# Fitting a minibinder to sirohydrochlorin cobaltochelatase

The target is sirohydrochlorin cobaltochelatase from Pigmentiphaga. Its site combines a largely hydrophobic helical face, a helix bearing tryptophan among charged residues, and neighboring loops.

Target sequence: MSGRPDMRDETDITAGLDVPAANDMTDVSDAATAQGANPRAMILFAHGARDPRWAEPLHRLADSVRAREPGLPVAIAFLELMTPTLQDAVDMLAAQGARQVDLLPVFWSGAGHVVRDLPDMLRAAQSRHPGMRVRVLPVLSDLPGVLDAVAAAAIDLARTDIHDA

Starting 86-residue minibinder: SELSAEEITEITFEAMEEVAEELKKKHGGKLDFPDEEEYDDPEDFGFELFLFLLVNPGDSPQIREFVKLFRKLFNEKMEEKAKENQ

Predicted complex (target, then binder):
Amino acid sequence: MSGRPDMRDETDITAGLDVPAANDMTDVSDAATAQGANPRAMILFAHGARDPRWAEPLHRLADSVRAREPGLPVAIAFLELMTPTLQDAVDMLAAQGARQVDLLPVFWSGAGHVVRDLPDMLRAAQSRHPGMRVRVLPVLSDLPGVLDAVAAAAIDLARTDIHDA
Amino acid sequence: SELSAEEITEITFEAMEEVAEELKKKHGGKLDFPDEEEYDDPEDFGFELFLFLLVNPGDSPQIREFVKLFRKLFNEKMEEKAKENQ
């Protein structure tokens, strides 16, 4: 019982992106295609550091996402110095059946080369998995509500040490 | 007279960066936190320090010293910015 549409990879056909859910196409692959839903997953992507303690906030963020969305696979990936790498995370999610992967850069701004290069890096990693679609989400400073939350947390961190506060 | 969230976050990351540099000088490079030179963008360095300190404000004597210095400098910058906005 399989759906077959797919809207993603028609390199030759004129259908372009507008029309087709890449899920609708088929020729040789008239086999079963998933119906109705694309299994989704998320990658939390961060810089990495020599000291593993510096990954702790990322792990806590991942746990928080999992608690709020228990059916959503969440992988962690690092630019350098730590594993999993971006390729590792993409491969793992593909093996779990993910077909649509959103990467959240755990970076404040998009001014650096890393964030500017992320779409190409993610596409390169995805190239081993032709049925997977990938996208890079906005950096944290561009997400609704995050700026206000960080400002509030900074004020709380800056308060004097009153333990019952 | 209240500062915007954007102003507060800018002050936060500036203060993180400045305290990190001060402690780097004071401790001769024996740091409990990453060096800014490892980062492509200084604002992302400040943000990562901020996240770490939210999770681990008492992790070590040097981290506790960091938080104490951050509080002082943050409050000074907040006052200075508020005066500029008058």

All structures and outcomes here are computational predictions about the interface, not measurements. Each design mutates the best binder so far, called the reference.

## 1. T9V, E38D, E48D, R71K

With T9V, E38D, E48D and R71K, predicted binding improves. V9 keeps threonine's contacts with target W108, L147, V150 and A151, a greasy patch that plausibly prefers valine. D38 gains a salt bridge to target R50 and packing against L81, K71 moves a hydrogen bond from the target backbone at L157 to T160, and D48 stays marginal. All four carry forward, sharing the credit.

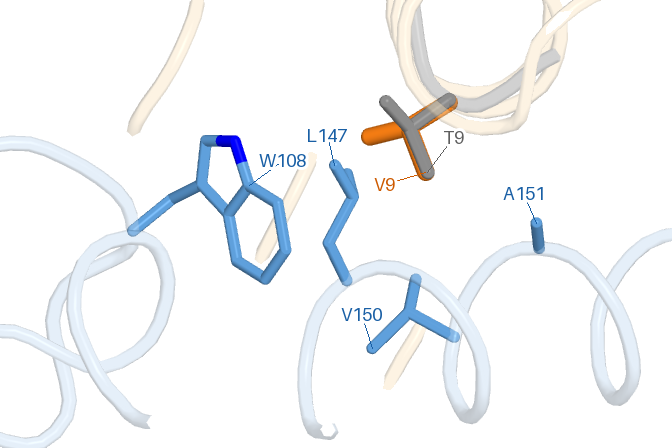
T9V beside target W108, L147, V150 and A151, with the old side chain gray, the new orange and the target blue. Dashes in these pictures mark polar contacts in a single prediction; only those that persist from model to model count as bonds in the text.

## 2. Y39G, D44L, L53M

If Y39G, D44L and L53M are applied, binding is expected to drop sharply. Glycine gives up tyrosine's packing against target H47, while L44 touches H47 as well as F107; M53 remains peripheral. Losing the ring or burying leucine beside polar loop groups could be responsible.

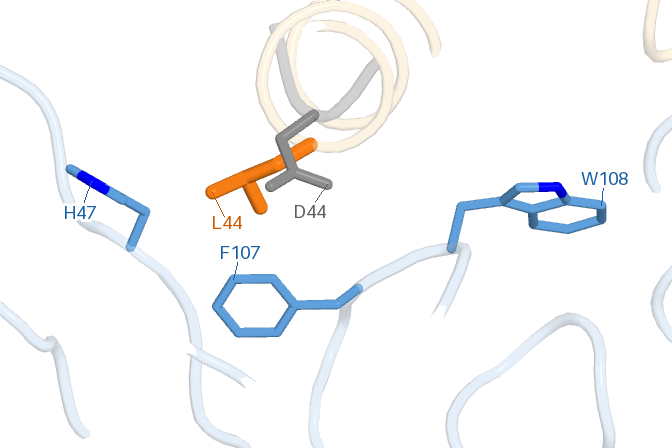
D44L with target H47, F107 and W108.

## 3. D40W, F50L, F74L, N75Q

The D40W, F50L, F74L, N75Q variant is predicted to be far less able to bind. W40 hydrogen-bonds to target H47, but the pose shifts and binder D38 loses its salt bridge. The leucines cover less of the target helix: L50 surrenders firm contact with V150, A153 and A154, and L74 loses I155.

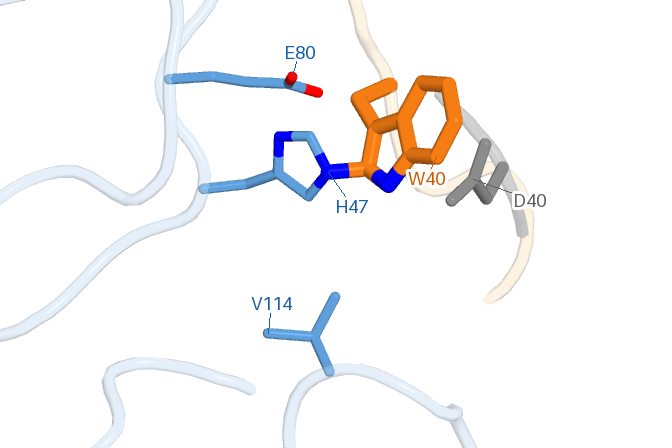
D40W near target H47, E80 and V114, with the old binder overlaid on the new pose.

## 4. F50I, F52L, F70L, N75H

Here the model carries F50I, F52L, F70L and N75H, which appear to impair binding severely. I50 only grazes target V150, L52 keeps target W54 but loses R53, and L70 retreats from target L157 and A158. Removing three aromatic rings together probably leaves the interface underfilled.

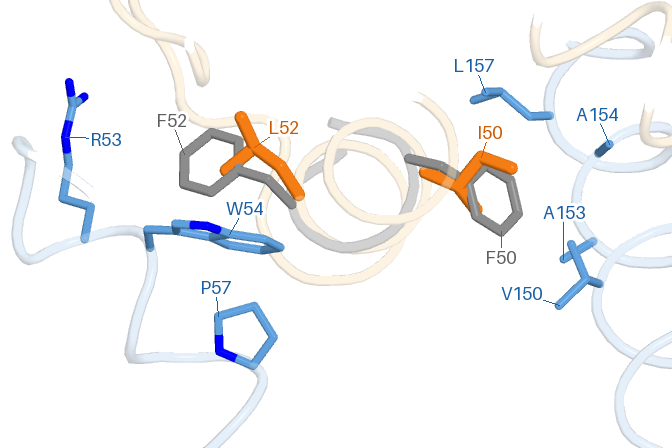
F50I and F52L with target R53, W54, V150, A153 and A154.

## 5. E43A, S60D, F70W

As a variant of the reference, E43A with S60D and F70W is predicted to bind about equally well. D60 gains a salt bridge to target R53, while A43 loses the hydrogen bond to target S109, perhaps an even trade. W70 retains phenylalanine's partners. The reference stands.

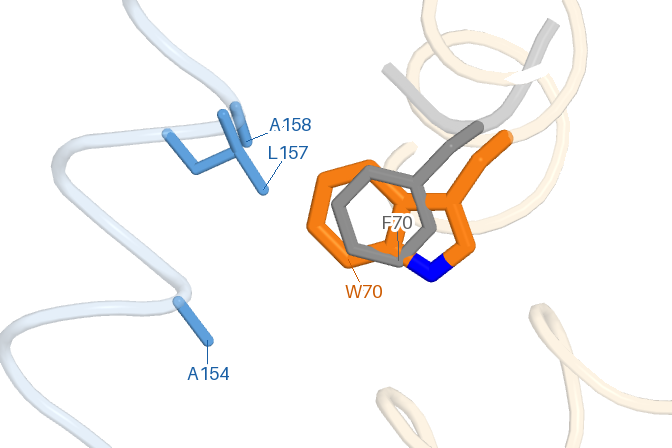
F70W with target A154, L157 and A158.

## 6. D32E, D40W, F50M, F52Y

If the binder takes on D32E, D40W, F50M and F52Y, its modeled engagement is impaired. M50 preserves the old helix contacts, but Y52 loses target W54 and E32 loses the salt bridge to target R53. W40 again meets target H47 while binder D38 loses its polar contacts, hinting that tryptophan crowds this loop.

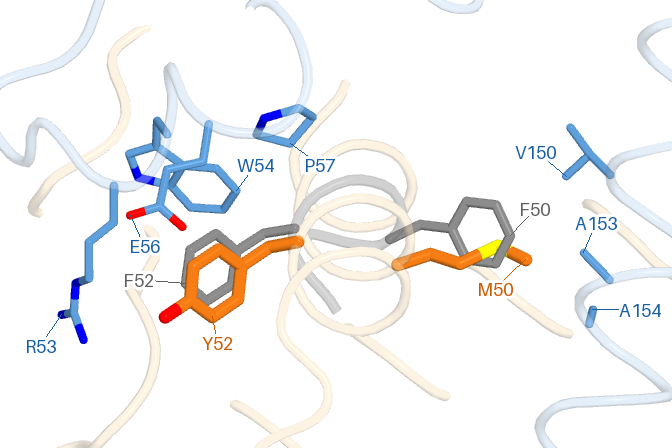
F50M and F52Y with target R53, W54, V150, A153 and A154.

## 7. D32P, D38N, F70W

For D32P, D38N and F70W, computed binding improves. P32 abandons target R53 but escapes the like charge of D51. N38 keeps target H47 and L81 while losing the R50 salt bridge, and binder D35 now engages target A49 and R50. W70 adds target A154. Relieved repulsion and fuller packing may both help, though neither is isolated. This becomes the reference.

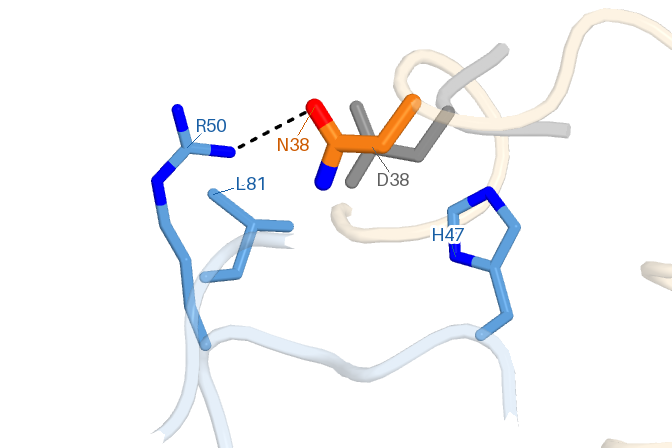
D38N with target H47, R50 and L81.

## 8. S4T, I8T, A20Y, N56H

Apply S4T, I8T, A20Y and N56H, and predicted binding goes down. T8 still touches target A151 and I155, but its hydroxyl may suit them poorly. H56 keeps the hydrogen bond to target E56, and T4 and Y20 make no lasting contact. Binder D35 also releases the target loop.

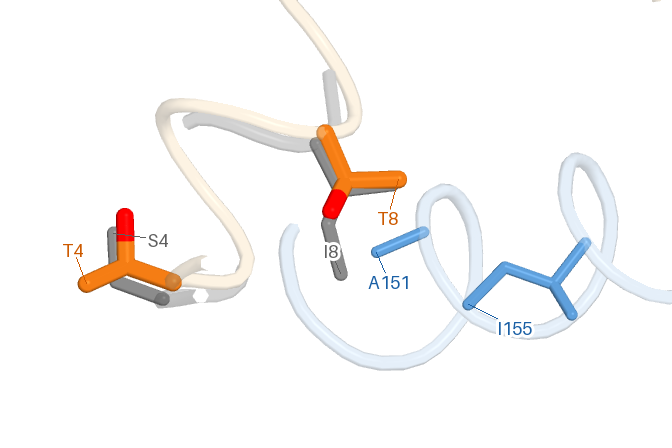
I8T and S4T, shown with target A151 and I155.

## 9. N38A, L49M, V55T, D59E

The N38A, L49M, V55T, D59E variant is expected to bind less well. A38 loses target L81, T55 loses target E56, and E59 fails to keep aspartate's salt bridge to target R53, suggesting that length matters alongside charge. M49 stays against target W54.

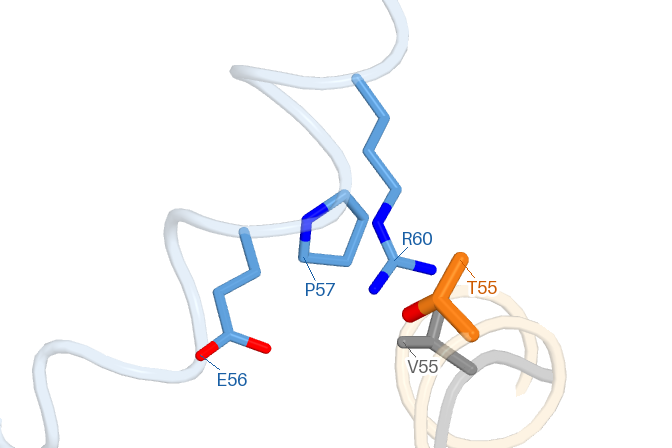
V55T with target E56, P57 and R60.

## 10. L53V, N56F, E84A

Modeled together, L53V, N56F and E84A appear to leave binding essentially unaffected. F56 exchanges a hydrogen bond to target E56 for packing against R53 and E56. V53 settles onto target L157, and A84 is off the interface. None is retained.

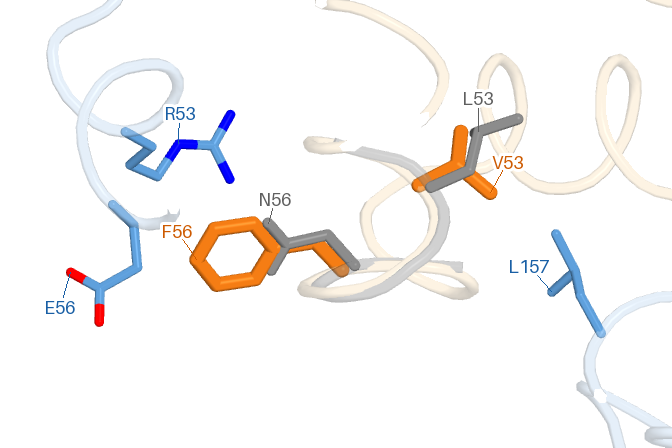
N56F and L53V with target R53, E56 and L157.

## 11. D41E, E43D, F47A, F50L

Relative to the reference, the D41E, E43D, F47A, F50L design is a weaker predicted binder. F47 spans target V106, F107, W108 and L140; alanine reaches only W108. L50 loosens from the target helix, and the shorter D43 loses target S109. A new hydrogen bond from E41 to target H113 apparently cannot compensate.

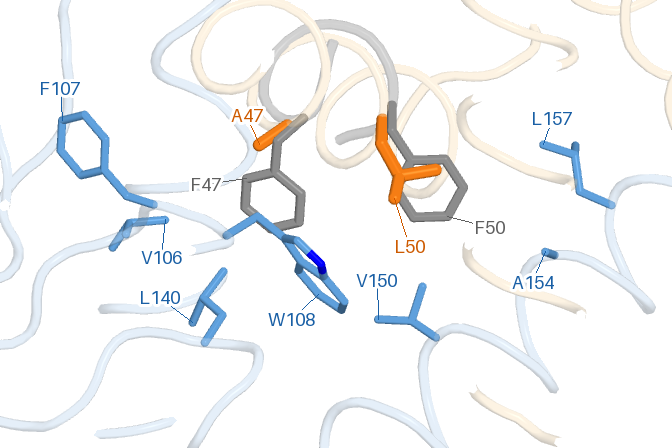
F47A and F50L with target V106, F107, W108, L140 and V150.

## 12. F13L, P34A, N38D

If the binder takes on F13L, P34A and N38D, engagement is predicted to be roughly preserved. L13 and A34 pick up target W108 and W54, respectively. D38 regains the salt bridge to target R50 but drops the H47 hydrogen bond, so the charge offers no evident advantage. The reference is unchanged.

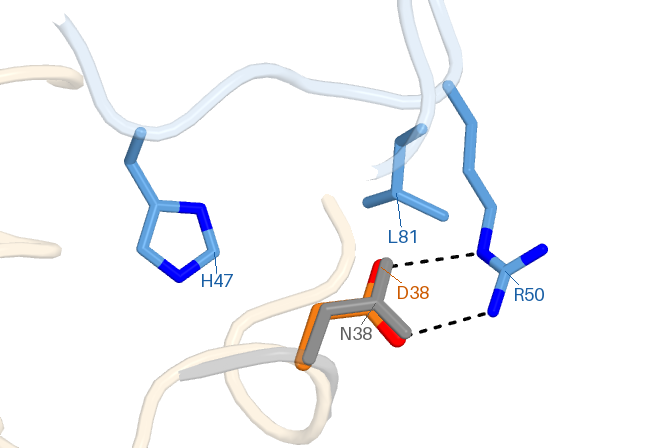
N38D with target H47, R50 and L81.

## 13. D40F, F47Y, P57V, N75K

With D40F, F47Y, P57V and N75K, modeled binding suffers badly. Y47 loses target V106, possibly because its hydroxyl fits poorly among hydrophobic neighbors. V57 gives up proline's contact with target I162, F40 finds no stable partner, and K75 stays marginal.

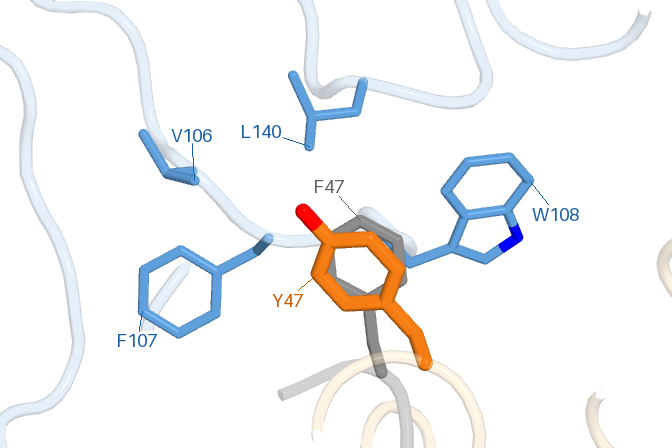
F47Y with target V106, F107, W108 and L140.

## 14. E6Q, D44R, R64T

If E6Q, D44R and R64T are introduced, computed binding falls steeply. Q6 and T64 keep their predecessors' contacts. R44 stays on target F107 and reaches H47, from which binder N38 and Y39 detach. As with leucine, a larger residue at 44 may intrude on that histidine.

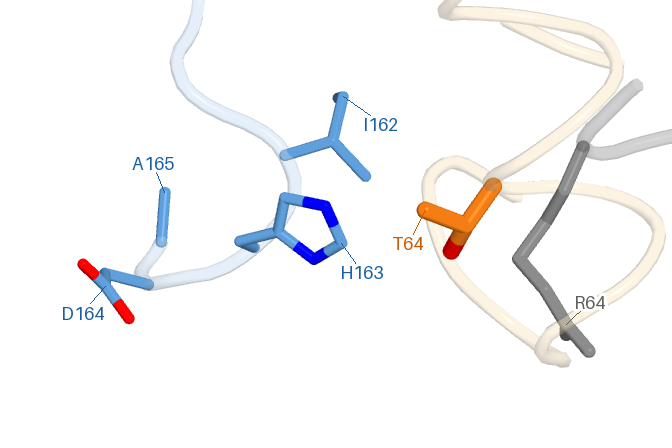
R64T with target I162, H163, D164 and A165.

## 15. V9L, D41N, F47M, L49V

The V9L, D41N, F47M, L49V variant is predicted to be about as able to bind. L9 and V49 keep the same partners, while N41 loosens from target G112. M47 retains only target W108, and the contacts do not explain why that is tolerated. The reference stays.

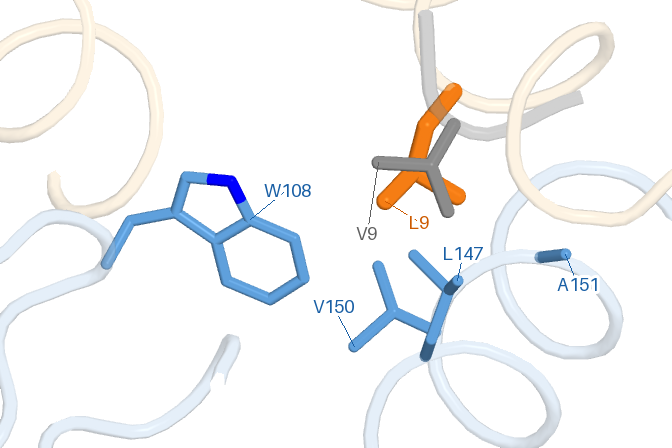
V9L with target W108, L147, V150 and A151.

## 16. I8V, F47A, F50N, L53A

What is modeled here is I8V, F47A, F50N and L53A, and the combination appears to impair binding. V8 keeps its partners and A53 remains peripheral. A47 holds only target W108, and polar N50 leaves target V150 and A154, so lost hydrophobic packing is the likely cost.

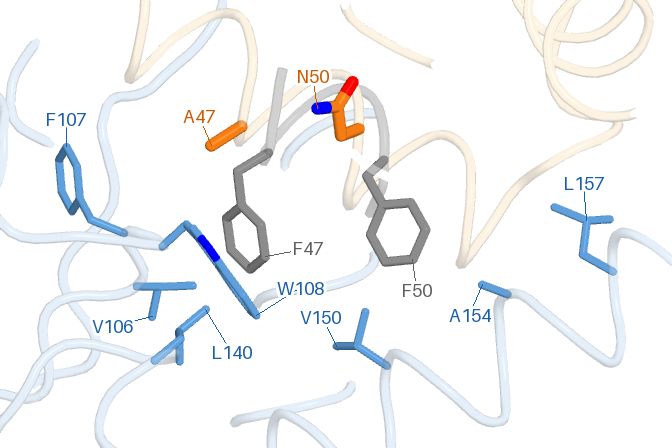
F47A and F50N with target V106, F107, W108, L140, V150 and A154.

## What the predictions favor

The best predicted binder is design 7, differing from the start by T9V, D32P, E38N, E48D, F70W and R71K.

Final sequence: SELSAEEIVEITFEAMEEVAEELKKKHGGKLPFPDEENYDDPEDFGFDLFLFLLVNPGDSPQIREFVKLWKKLFNEKMEEKAKENQ

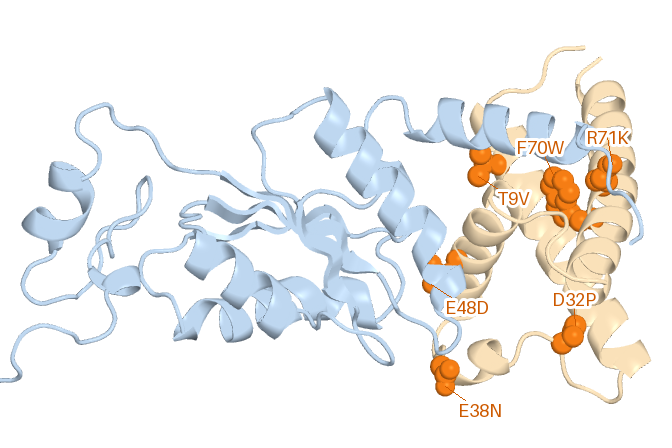
The final complex, with the target pale blue, the binder pale orange and mutated side chains as orange spheres.

Because mutations come in groups, individual preferences are inferences. The predictions favor a hydrophobic center, with binder F47 against target V106 to W108, F50 against target V150 and A154, and F52 against target R53 and W54. Aliphatic residues at binder positions 8 and 9, and aromatics at 70 and 74, cover the target's hydrophobic helix. Around this center, the favored binder has asparagine or aspartate at 38, Y39 beside target H47, E43 reaching target S109, and D59 pairing with target R53.

The predictions disfavor replacing binder F50 or F52, enlarging D44, putting bulky aromatics at 40, and using alanine or tyrosine at 47, although methionine there is tolerated in one combination.